# A nanobody against a Fusarium NmrA-like protein

The nanobody covered a helical stretch of an NmrA-like domain-containing protein from Fusarium, along with the loops on either side. This surface mixed hydrophobic side chains with polar groups and accessible backbone.

Target sequence: MAISSAGPAVPKVEVDEVTGEDILTWRVPLTRDGAAVHVALDDCGFYVRWLFENPQEADGRDLEVAIEHVHYHDLAKAFEQVTGRKARFIDVNFETYWREGSLAETADRPVGVAADASDSANMTIKQNFTGWWNIWRASGYNKGVIQRDYDLLDRIFPGRIRTAEQFLRRIDQEERKRGSTLWDKMVANKPILKVQEDGFTSVRDL

Starting nanobody: EVQLVESGGGLVQAGGSLRLSCVASGITSGLNFMAWYRQPPGNERDWVATIYFGRLTYADSVKGRFTVSRDNAKNTLYLQMNSLEPEDTATYYCWDFLHYIWGQGTLVTVSS

Co-folded model of the target and the binder:
């Protein structure tokens, strides 16, 4: 499921009450030990080409791609290192997230217009994305519900983006070519990272 | 007051099959956010399989041997385990990650 305008993990610029400084804040229910898998879409073309060029090794394989499992305190640190601007991750419970978070206004609406009403009549955006967050809460350190074979990805594509910091640096470099910056893009609330929507993204699903 | 109760564990010979059940009570929203975990004796809990909106994923160690299914009318999640090996010996747990509720577990022992 693609989130086009608000997204489940969109940060906000807040004011640090102690220092008075702007601070980009992720207030999301990921926990300290949870991690979300992010994908660099530009890298996916390499993996698709590899599958075509290596049919014996690729036969019957679903190649599950990722940058890394991103712990959001590390995401905030990576953002600070790239931009020189303050950032933080604040873990919140689901009550707070559904009251104040990016999807709160749509929480009670059903998932998708075309959803099968007989089986999913009770499936709201709140239920869907509570489950979605819980997948990532259970996936920290590449353990649990969502795992990736990073040694395989490293072997297939040694030049792949391997960290959130590397990805953020590429975005900042691209924005600077347009006379903008990563900070400007984040303040404009434009998506820069794609969280894996359901934990199943592979080259064949792209 | 959500509860998960696993059953169907027991002693089985290597190469055999076993089906585990996880009955959910207190929730009527379907079994769209469920996982199976296992804890080998003296070790940490390891992820086995997940169902998320009908999509199924499996740990590499069980892929092709284990199958998850559900019966929403009975609020029951199943784990069909085929071609069992001694290393599959563990206490098996179901987990509802929408409500963050664990079952109490059912012991599977695979003898050689």
């Amino acid at each position: 499921m693609a989130i086009s305008s608000a997204g489940p993990a969109v940060p906000k610029v807040e004011v640090d009450e102690v220092t008075g400084e702007d601070i980009l804040t992720w207030r999301v229910p990921l926990t300290r030990d949870g991690a979300a898998v992010h994908v660099a879409l530009d890298d996916c073309g390499f993996y698709v080409r590899w599958l075509f060029e290596n049919p014996q090794e690729a036969d019957g394989r679903d190649l599950e791609v990722a940058i890394e499992h991103v712990h959001y305190h590390d995401l905030a640190k990576a953002f600070e290192q790239v931009t020189g601007r303050k950032a933080r991750f604040i873990d919140v419970n689901f009550e707070t997230y559904w009251r104040e978070g990016s999807l709160a206004e749509t929480a009670d609406r059903p998932v998708g217009v075309a959803a099968d009403a007989s089986d999913s009549a009770n499936m709201t955006i709140k239920q869907n994305f509570t489950g979605w967050w819980n997948i990532w809460r259970a996936s920290g350190y590449n353990k649990g519900v969502i795992q990736r074979d990073y040694d395989l990805l490293d072997r297939i594509f040694p030049g792949r983006i391997r960290t959130a910091e590397q990805f953020l640096r590429r975005i900042d470099q691209e924005e600077r070519k347009r006379g903008s910056t990563l900070w400007d893009k984040m303040v404009a609330n434009k998506p820069i990272l794609k969280v894996q929507e359901d934990g199943f993204t592979s080259v064949r699903d792209l | 007051e959500v509860q998960l109760v696993e059953s169907g564990g027991g002693l089985v010979q290597a190469g055999g099959s076993l089906r585990l059940s996880c009955v959910a009570s207190g929730i009527t929203s379907g079994l769209n956010f469920m996982a199976w975990y296992r804890q080998p004796p003296g070790n940490e809990r390891d992820w086995v399989a997940t169902i998320y909106f009908g999509r199924l994923t499996y740990a590499d160690s069980v892929k092709g041997r284990f199958t998850v299914s559900r019966d929403n009318a009975k609020n029951t999640l199943y784990l069909q385990m085929n071609s069992l090996e001694p290393e599959d010996t563990a206490t098996y747990y179901c987990w509802d990650f929408l409500h963050y509720i664990w079952g109490q577990g059912t012991l599977v022992t695979v003898s050689s």

Every structure and binding outcome here came from prediction, and nothing was measured. Numbering runs sequentially along each chain, without an antibody scheme. Mutations were always in the nanobody, and each mutant was compared with the working design, the best up to that point.

## CDR3 and the target helix

With Phe97 changed to Leu, the nanobody was predicted to bind far better. Phe97 had packed on target Gly131, Asn134 and Ile135. Leucine kept the backbone hydrogen bond to Asn134 but packed on target Val145 instead. Nearby, the nanobody's Phe33 reached Ile135, Tyr52 reached Ile146, and Thr50 gained a hydrogen bond to the Val145 backbone. The smaller side chain probably let its neighbours settle closer. This mutant became the working design.

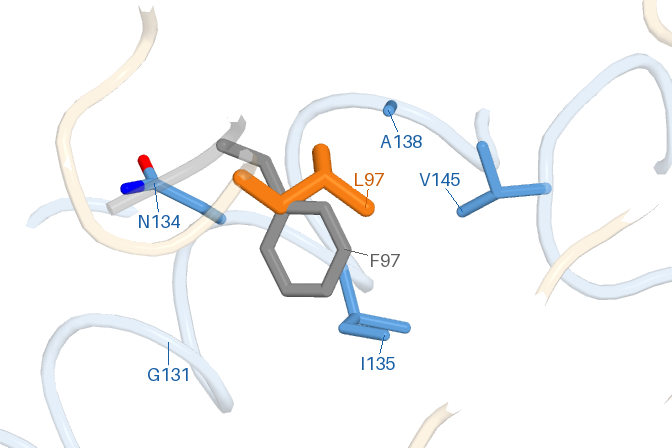
Phe97 to Leu near target Asn134, Ile135 and Val145, with the old side chain gray, the new one orange and target residues blue. The close-ups each come from a single predicted structure, whose polar contacts are dashed; the discussion ignores those that don't recur across predictions.

Tyr100 to Phe was predicted to bind worse and was dropped. Either ring packed on target Asn134, while Tyr52 lost its contact with target Ile146. These contacts did not explain why the hydroxyl mattered.

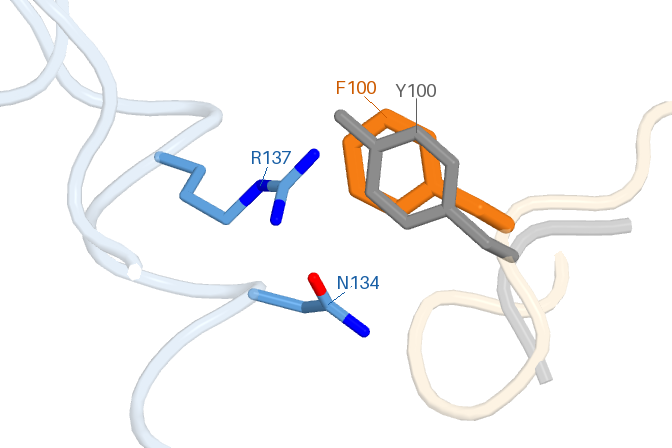
Tyr100 to Phe beside target Asn134 and Arg137.

Combining Ser29 to Pro, Leu97 to Ser and Tyr100 to Trp also gave worse predicted binding. Pro29 in CDR1 pressed more closely on target Met123 and Gln127, and Trp100 extended from Asn134 to Arg137 and Ala138. Ser97 hydrogen-bonded to the target's Gly131 backbone and met Ile135, but gave up Val145. That hydrophobic loss may have outweighed the gains, though no mutation was isolated.

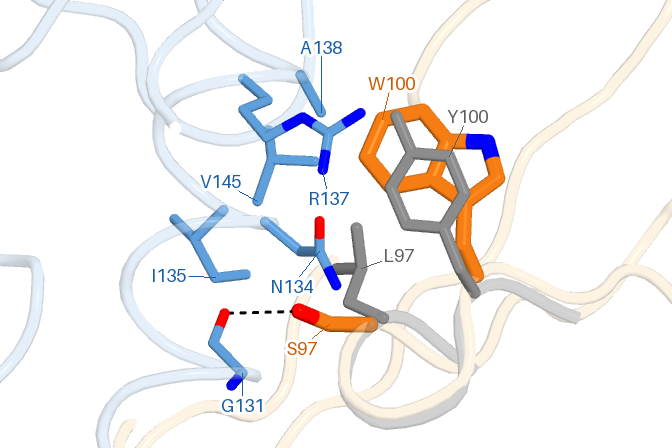
Leu97 to Ser and Tyr100 to Trp with target Gly131, Asn134, Arg137 and Val145.

## CDR2 and the neighbouring loops

The mutant pairing Asn32 to Arg with Tyr52 to Leu was predicted to bind worse. In CDR1, Arg32 kept the contact with target Met123 and added a salt bridge to Asp119. Leu52 still touched target Ile135 but no longer Ile146, and Thr50 lost its bond to the Val145 backbone. A peripheral salt bridge, competing with water, may have been poor compensation.

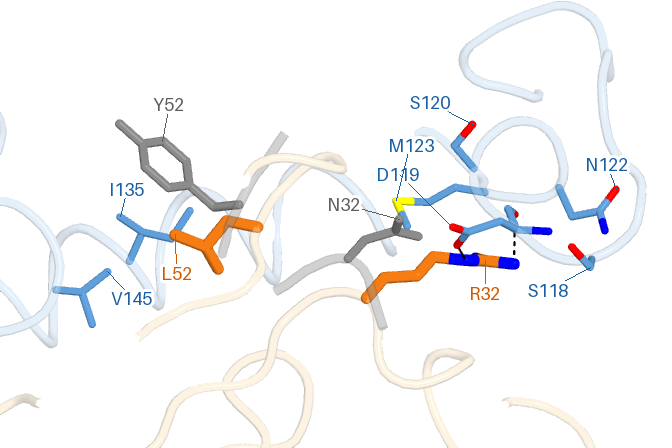
Asn32 to Arg and Tyr52 to Leu near target Asp119, Met123 and Ile135.

Thr50 to Val made predicted binding far worse. Threonine had both packed on target Val145 and hydrogen-bonded to its backbone, whereas the mutant could not be placed reliably on the target. Valine has nearly the same shape, so the missing hydroxyl was the likely cause.

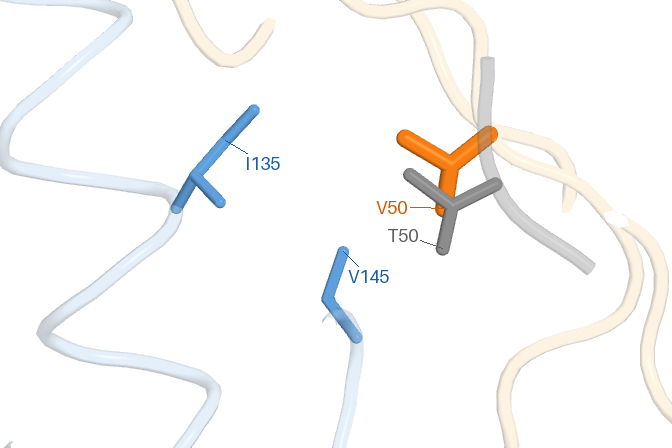
Thr50 to Val beside target Ile135 and Val145.

Together, Phe53 to Tyr, Arg55 to Leu and Leu98 to Tyr were predicted to bind far worse. The ring at 53 left target Trp132 and Asp198 for Ser120 and Met123, and hydrogen-bonded to Asn128. Leu55 packed on target Phe200, where arginine had only grazed Asp205. In CDR3, Tyr98 retained leucine's packing on target Gln127 and Thr130. Tyr52 again lost Ile146, but the contacts offered no clear culprit.

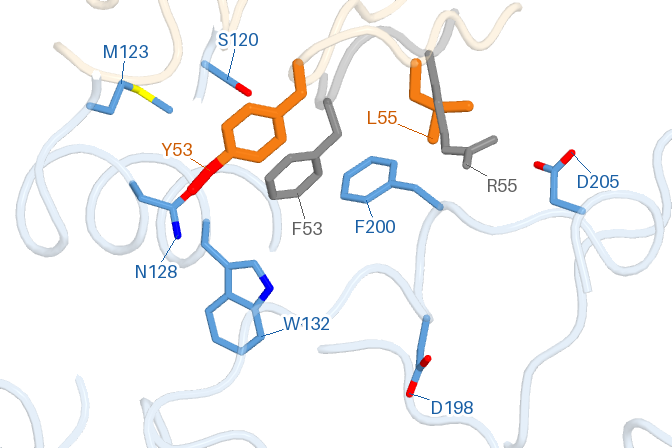
Phe53 to Tyr and Arg55 to Leu among target Met123, Asn128, Phe200 and Asp205.

Changing only Tyr52 to Asn left the nanobody predicted to bind far worse. Tyrosine had spanned target Ile135 and Ile146, while asparagine scarcely reached Ile135. The pose shifted and Thr50 lost its hydrogen bond. A short polar side chain apparently could not cover this hydrophobic patch. The working design still carried Leu97 as its only change.

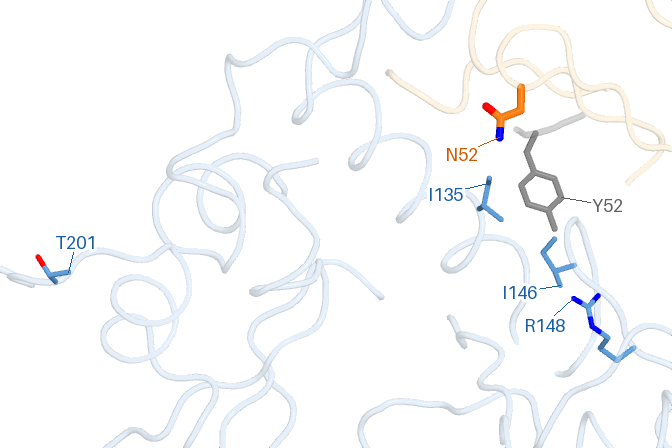
Tyr52 to Asn near target Ile135 and Ile146.

## CDR1 and CDR2 across the site

Thr28 to Asp, Phe33 to Tyr and Phe53 to Tyr yielded a mutant predicted to bind better. Asp28 hydrogen-bonded to target Gln127, where threonine had made no lasting contact. Tyr33 kept the old ring's packing on target Met123, Asn128, Gly131 and Ile135, added Trp132, and hydrogen-bonded to both the side chain and backbone of Asn128. Tyr53 traded Asn128 and Trp132 for Ala115 and Met123, and Thr57 gained a hydrogen bond to target Glu64. The hydroxyl at 33 was a plausible contributor, but credit could not be divided. All three mutations entered the working design.

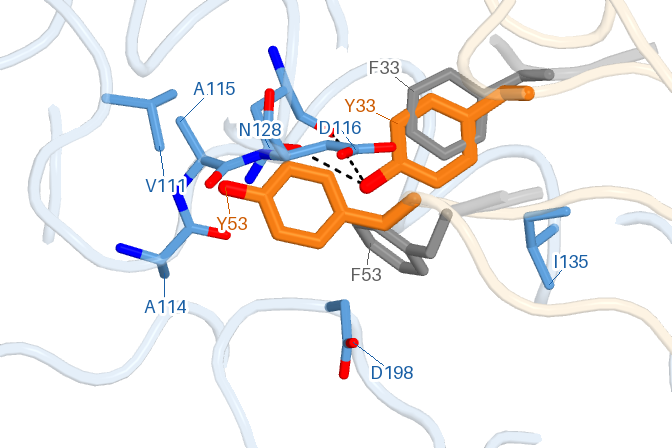
Phe33 to Tyr and Phe53 to Tyr with target Ala115, Asn128, Ile135 and Asp198.

Predicted binding was worse for Tyr53 to Ile with Gly54 to Tyr. Isoleucine gave up the ring's packing on target Ala115, Met123 and Asp198, only brushing Ser120 and Asn128. Tyr54 found no stable partner, where glycine had just touched target Asp116. Lost ring packing or lost glycine flexibility could each have been responsible.

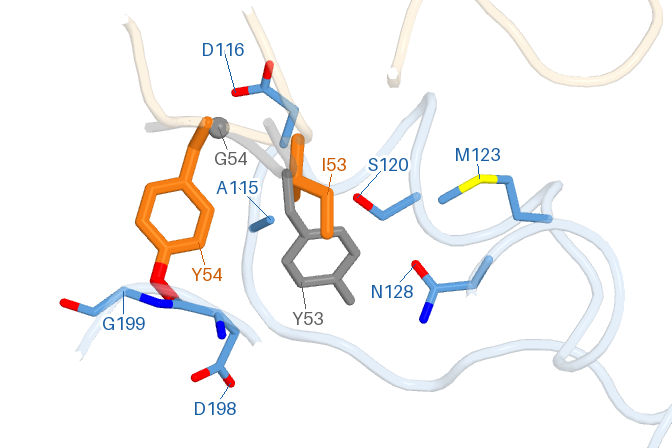
Tyr53 to Ile and Gly54 to Tyr near target Ala115, Asp116, Met123 and Asp198.

Ala35 to Leu was predicted to bind far worse. Alanine had lightly touched target Val145, and with leucine no convincing complex emerged. There was probably no room for a larger side chain, since Trp47, Thr50, Trp95 and Leu97 already surrounded that valine.

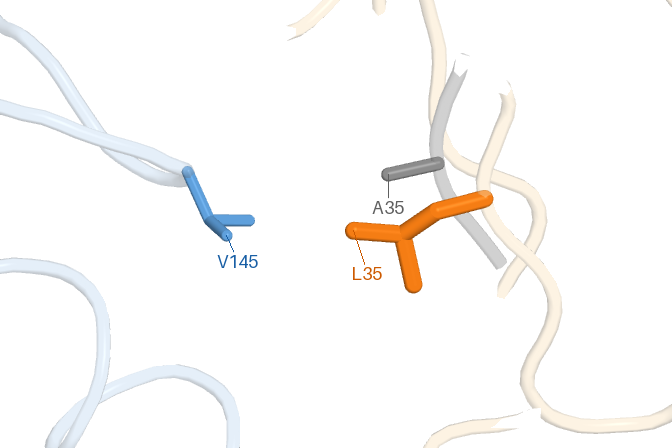
Ala35 to Leu facing target Val145.

For Arg55 to Ser with Thr57 to Lys, the prediction was again far worse binding. Serine gave up the salt bridge that Arg55 made to target Asp205 in this working design. Lys57 turned threonine's hydrogen bond with target Glu64 into a salt bridge, but brought its positive charge close to Arg148. The nanobody's Trp47 and Trp95 also lost interactions with Val145. Repulsion may have unsettled that loop.

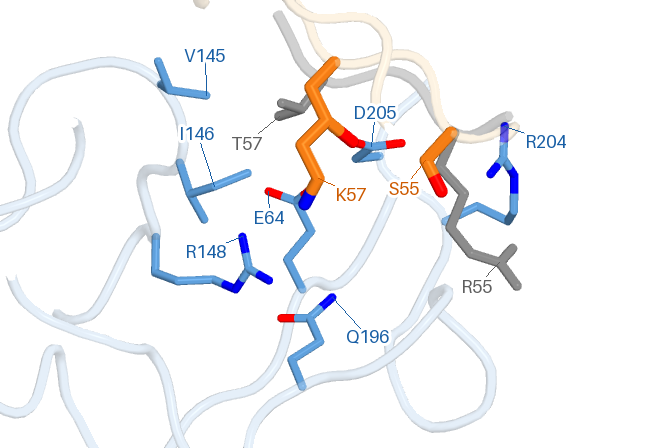
Arg55 to Ser and Thr57 to Lys with target Glu64, Arg148 and Asp205.

## The helix face and its rim

A mutant carrying Leu31 to Trp, Asn32 to Leu and Leu98 to Ile was predicted to bind far worse. Position 31, previously uninvolved, now packed on target Met123 and Gln127, while Leu32 lost asparagine's contact with Met123. Ile98 only skimmed target Gln127, Thr130 and Gly131, where leucine had packed. The pose moved, breaking hydrogen bonds from Asp28, Trp47 and Thr57. Either the bulky tryptophan or isoleucine's different branching might have displaced it.

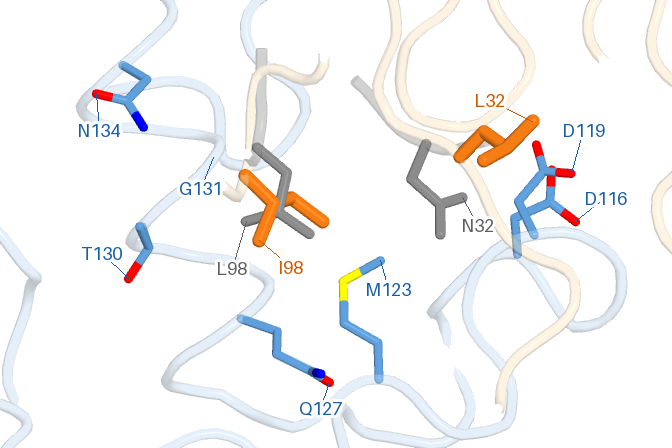
Asn32 to Leu and Leu98 to Ile near target Met123, Gln127, Thr130 and Gly131.

Tyr33 to Phe, Tyr52 to Phe and Leu97 to Phe jointly produced far worse predicted binding, with no dependable pose to inspect. The mutations removed the hydroxyl facing target Asn128, altered the ring over Ile135 and Ile146, and restored the bulkier residue at 97. That last change fitted the earlier preference for leucine, though the effects were not separated.

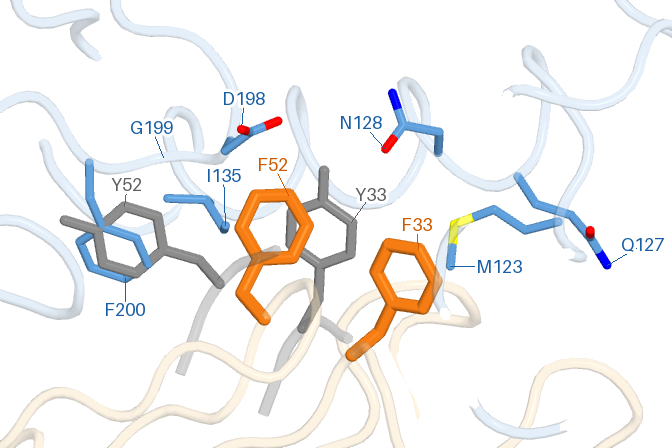
Tyr33 to Phe and Tyr52 to Phe among target Asn128, Ile135 and Phe200.

Tyr33 to Pro was likewise predicted to bind far worse. Broad packing and hydrogen bonding to target Asn128 gave way to faint contact with Gly131 and Ile135. The nanobody shifted, and although Tyr53 took up bonding to Asn128, Asp28 and Trp47 lost their hydrogen bonds. Proline presumably left the ring's space unfilled and may also have distorted CDR1.

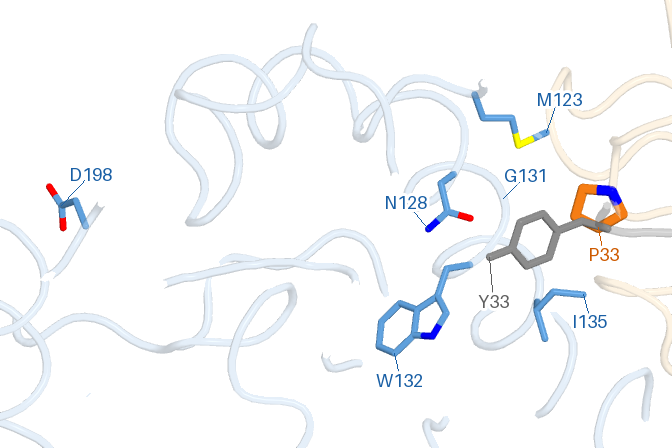
Tyr33 to Pro facing target Asn128, Gly131, Trp132 and Ile135.

With Arg55 to Ser and Tyr100 to Leu, the nanobody was predicted to bind better, and both mutations were kept. Ser55 again gave up the salt bridge to target Asp205, and Leu100 packed on target Asn134 as tyrosine had. The contacts did not account for the gain. They did suggest that the salt bridge was dispensable, making Lys57 the likelier problem in the earlier Ser55 mutant.

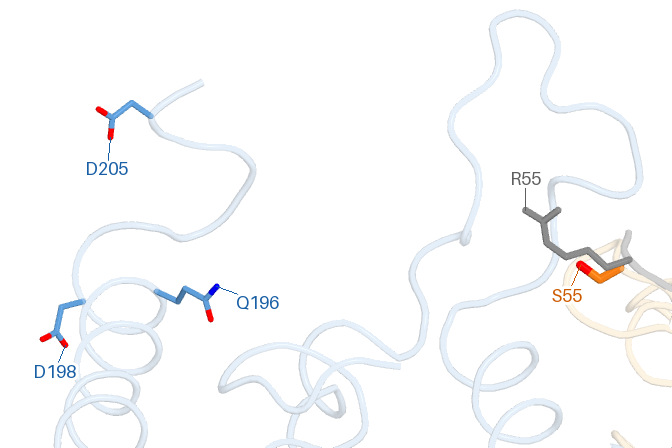
Arg55 to Ser near target Gln196, Asp198 and Asp205.

## What the target wants

That last mutant was the best overall, with a confidently modelled interface and far better predicted binding than the start. It carried Asp28, Tyr33, Tyr53, Ser55, Leu97 and Leu100.

Final nanobody: EVQLVESGGGLVQAGGSLRLSCVASGIDSGLNYMAWYRQPPGNERDWVATIYYGSLTYADSVKGRFTVSRDNAKNTLYLQMNSLEPEDTATYYCWDLLHLIWGQGTLVTVSS

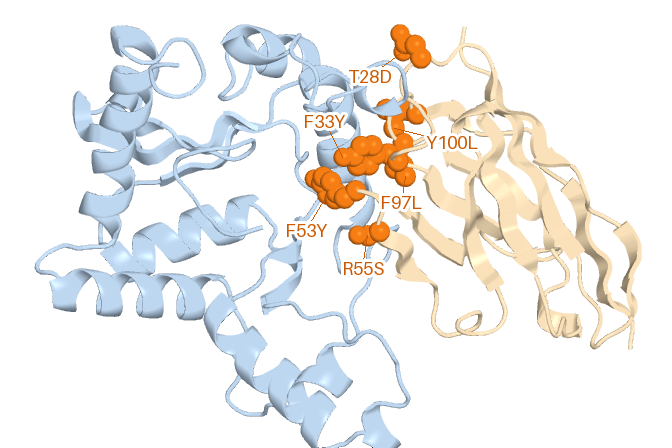
The final complex, with the target pale blue, the nanobody pale orange and side chains that differ from the start as orange spheres.

Along the target helix, the predictions favored a ring at nanobody position 33, with tyrosine able to hydrogen-bond to Asn128, and leucine over phenylalanine at 97. Leu98 against target Gln127, Thr130 and Gly131 was also retained, though only challenged in combinations. Toward the adjoining loop, they favored Tyr52 across target Ile135 and Ile146, the Thr50 hydroxyl on the Val145 backbone, and a small residue at 35, with Trp47 and Trp95 packing around the same valine. Asp28, Tyr53, Ser55 and Leu100 were supported only as parts of combined mutants.

The predictions argued against crowding target Val145, removing the hydroxyl at 50, shrinking the rings at 33 or 52 and, less certainly, placing a positive charge near target Arg148. No mutant that added a salt bridge at the rim was predicted to bind better.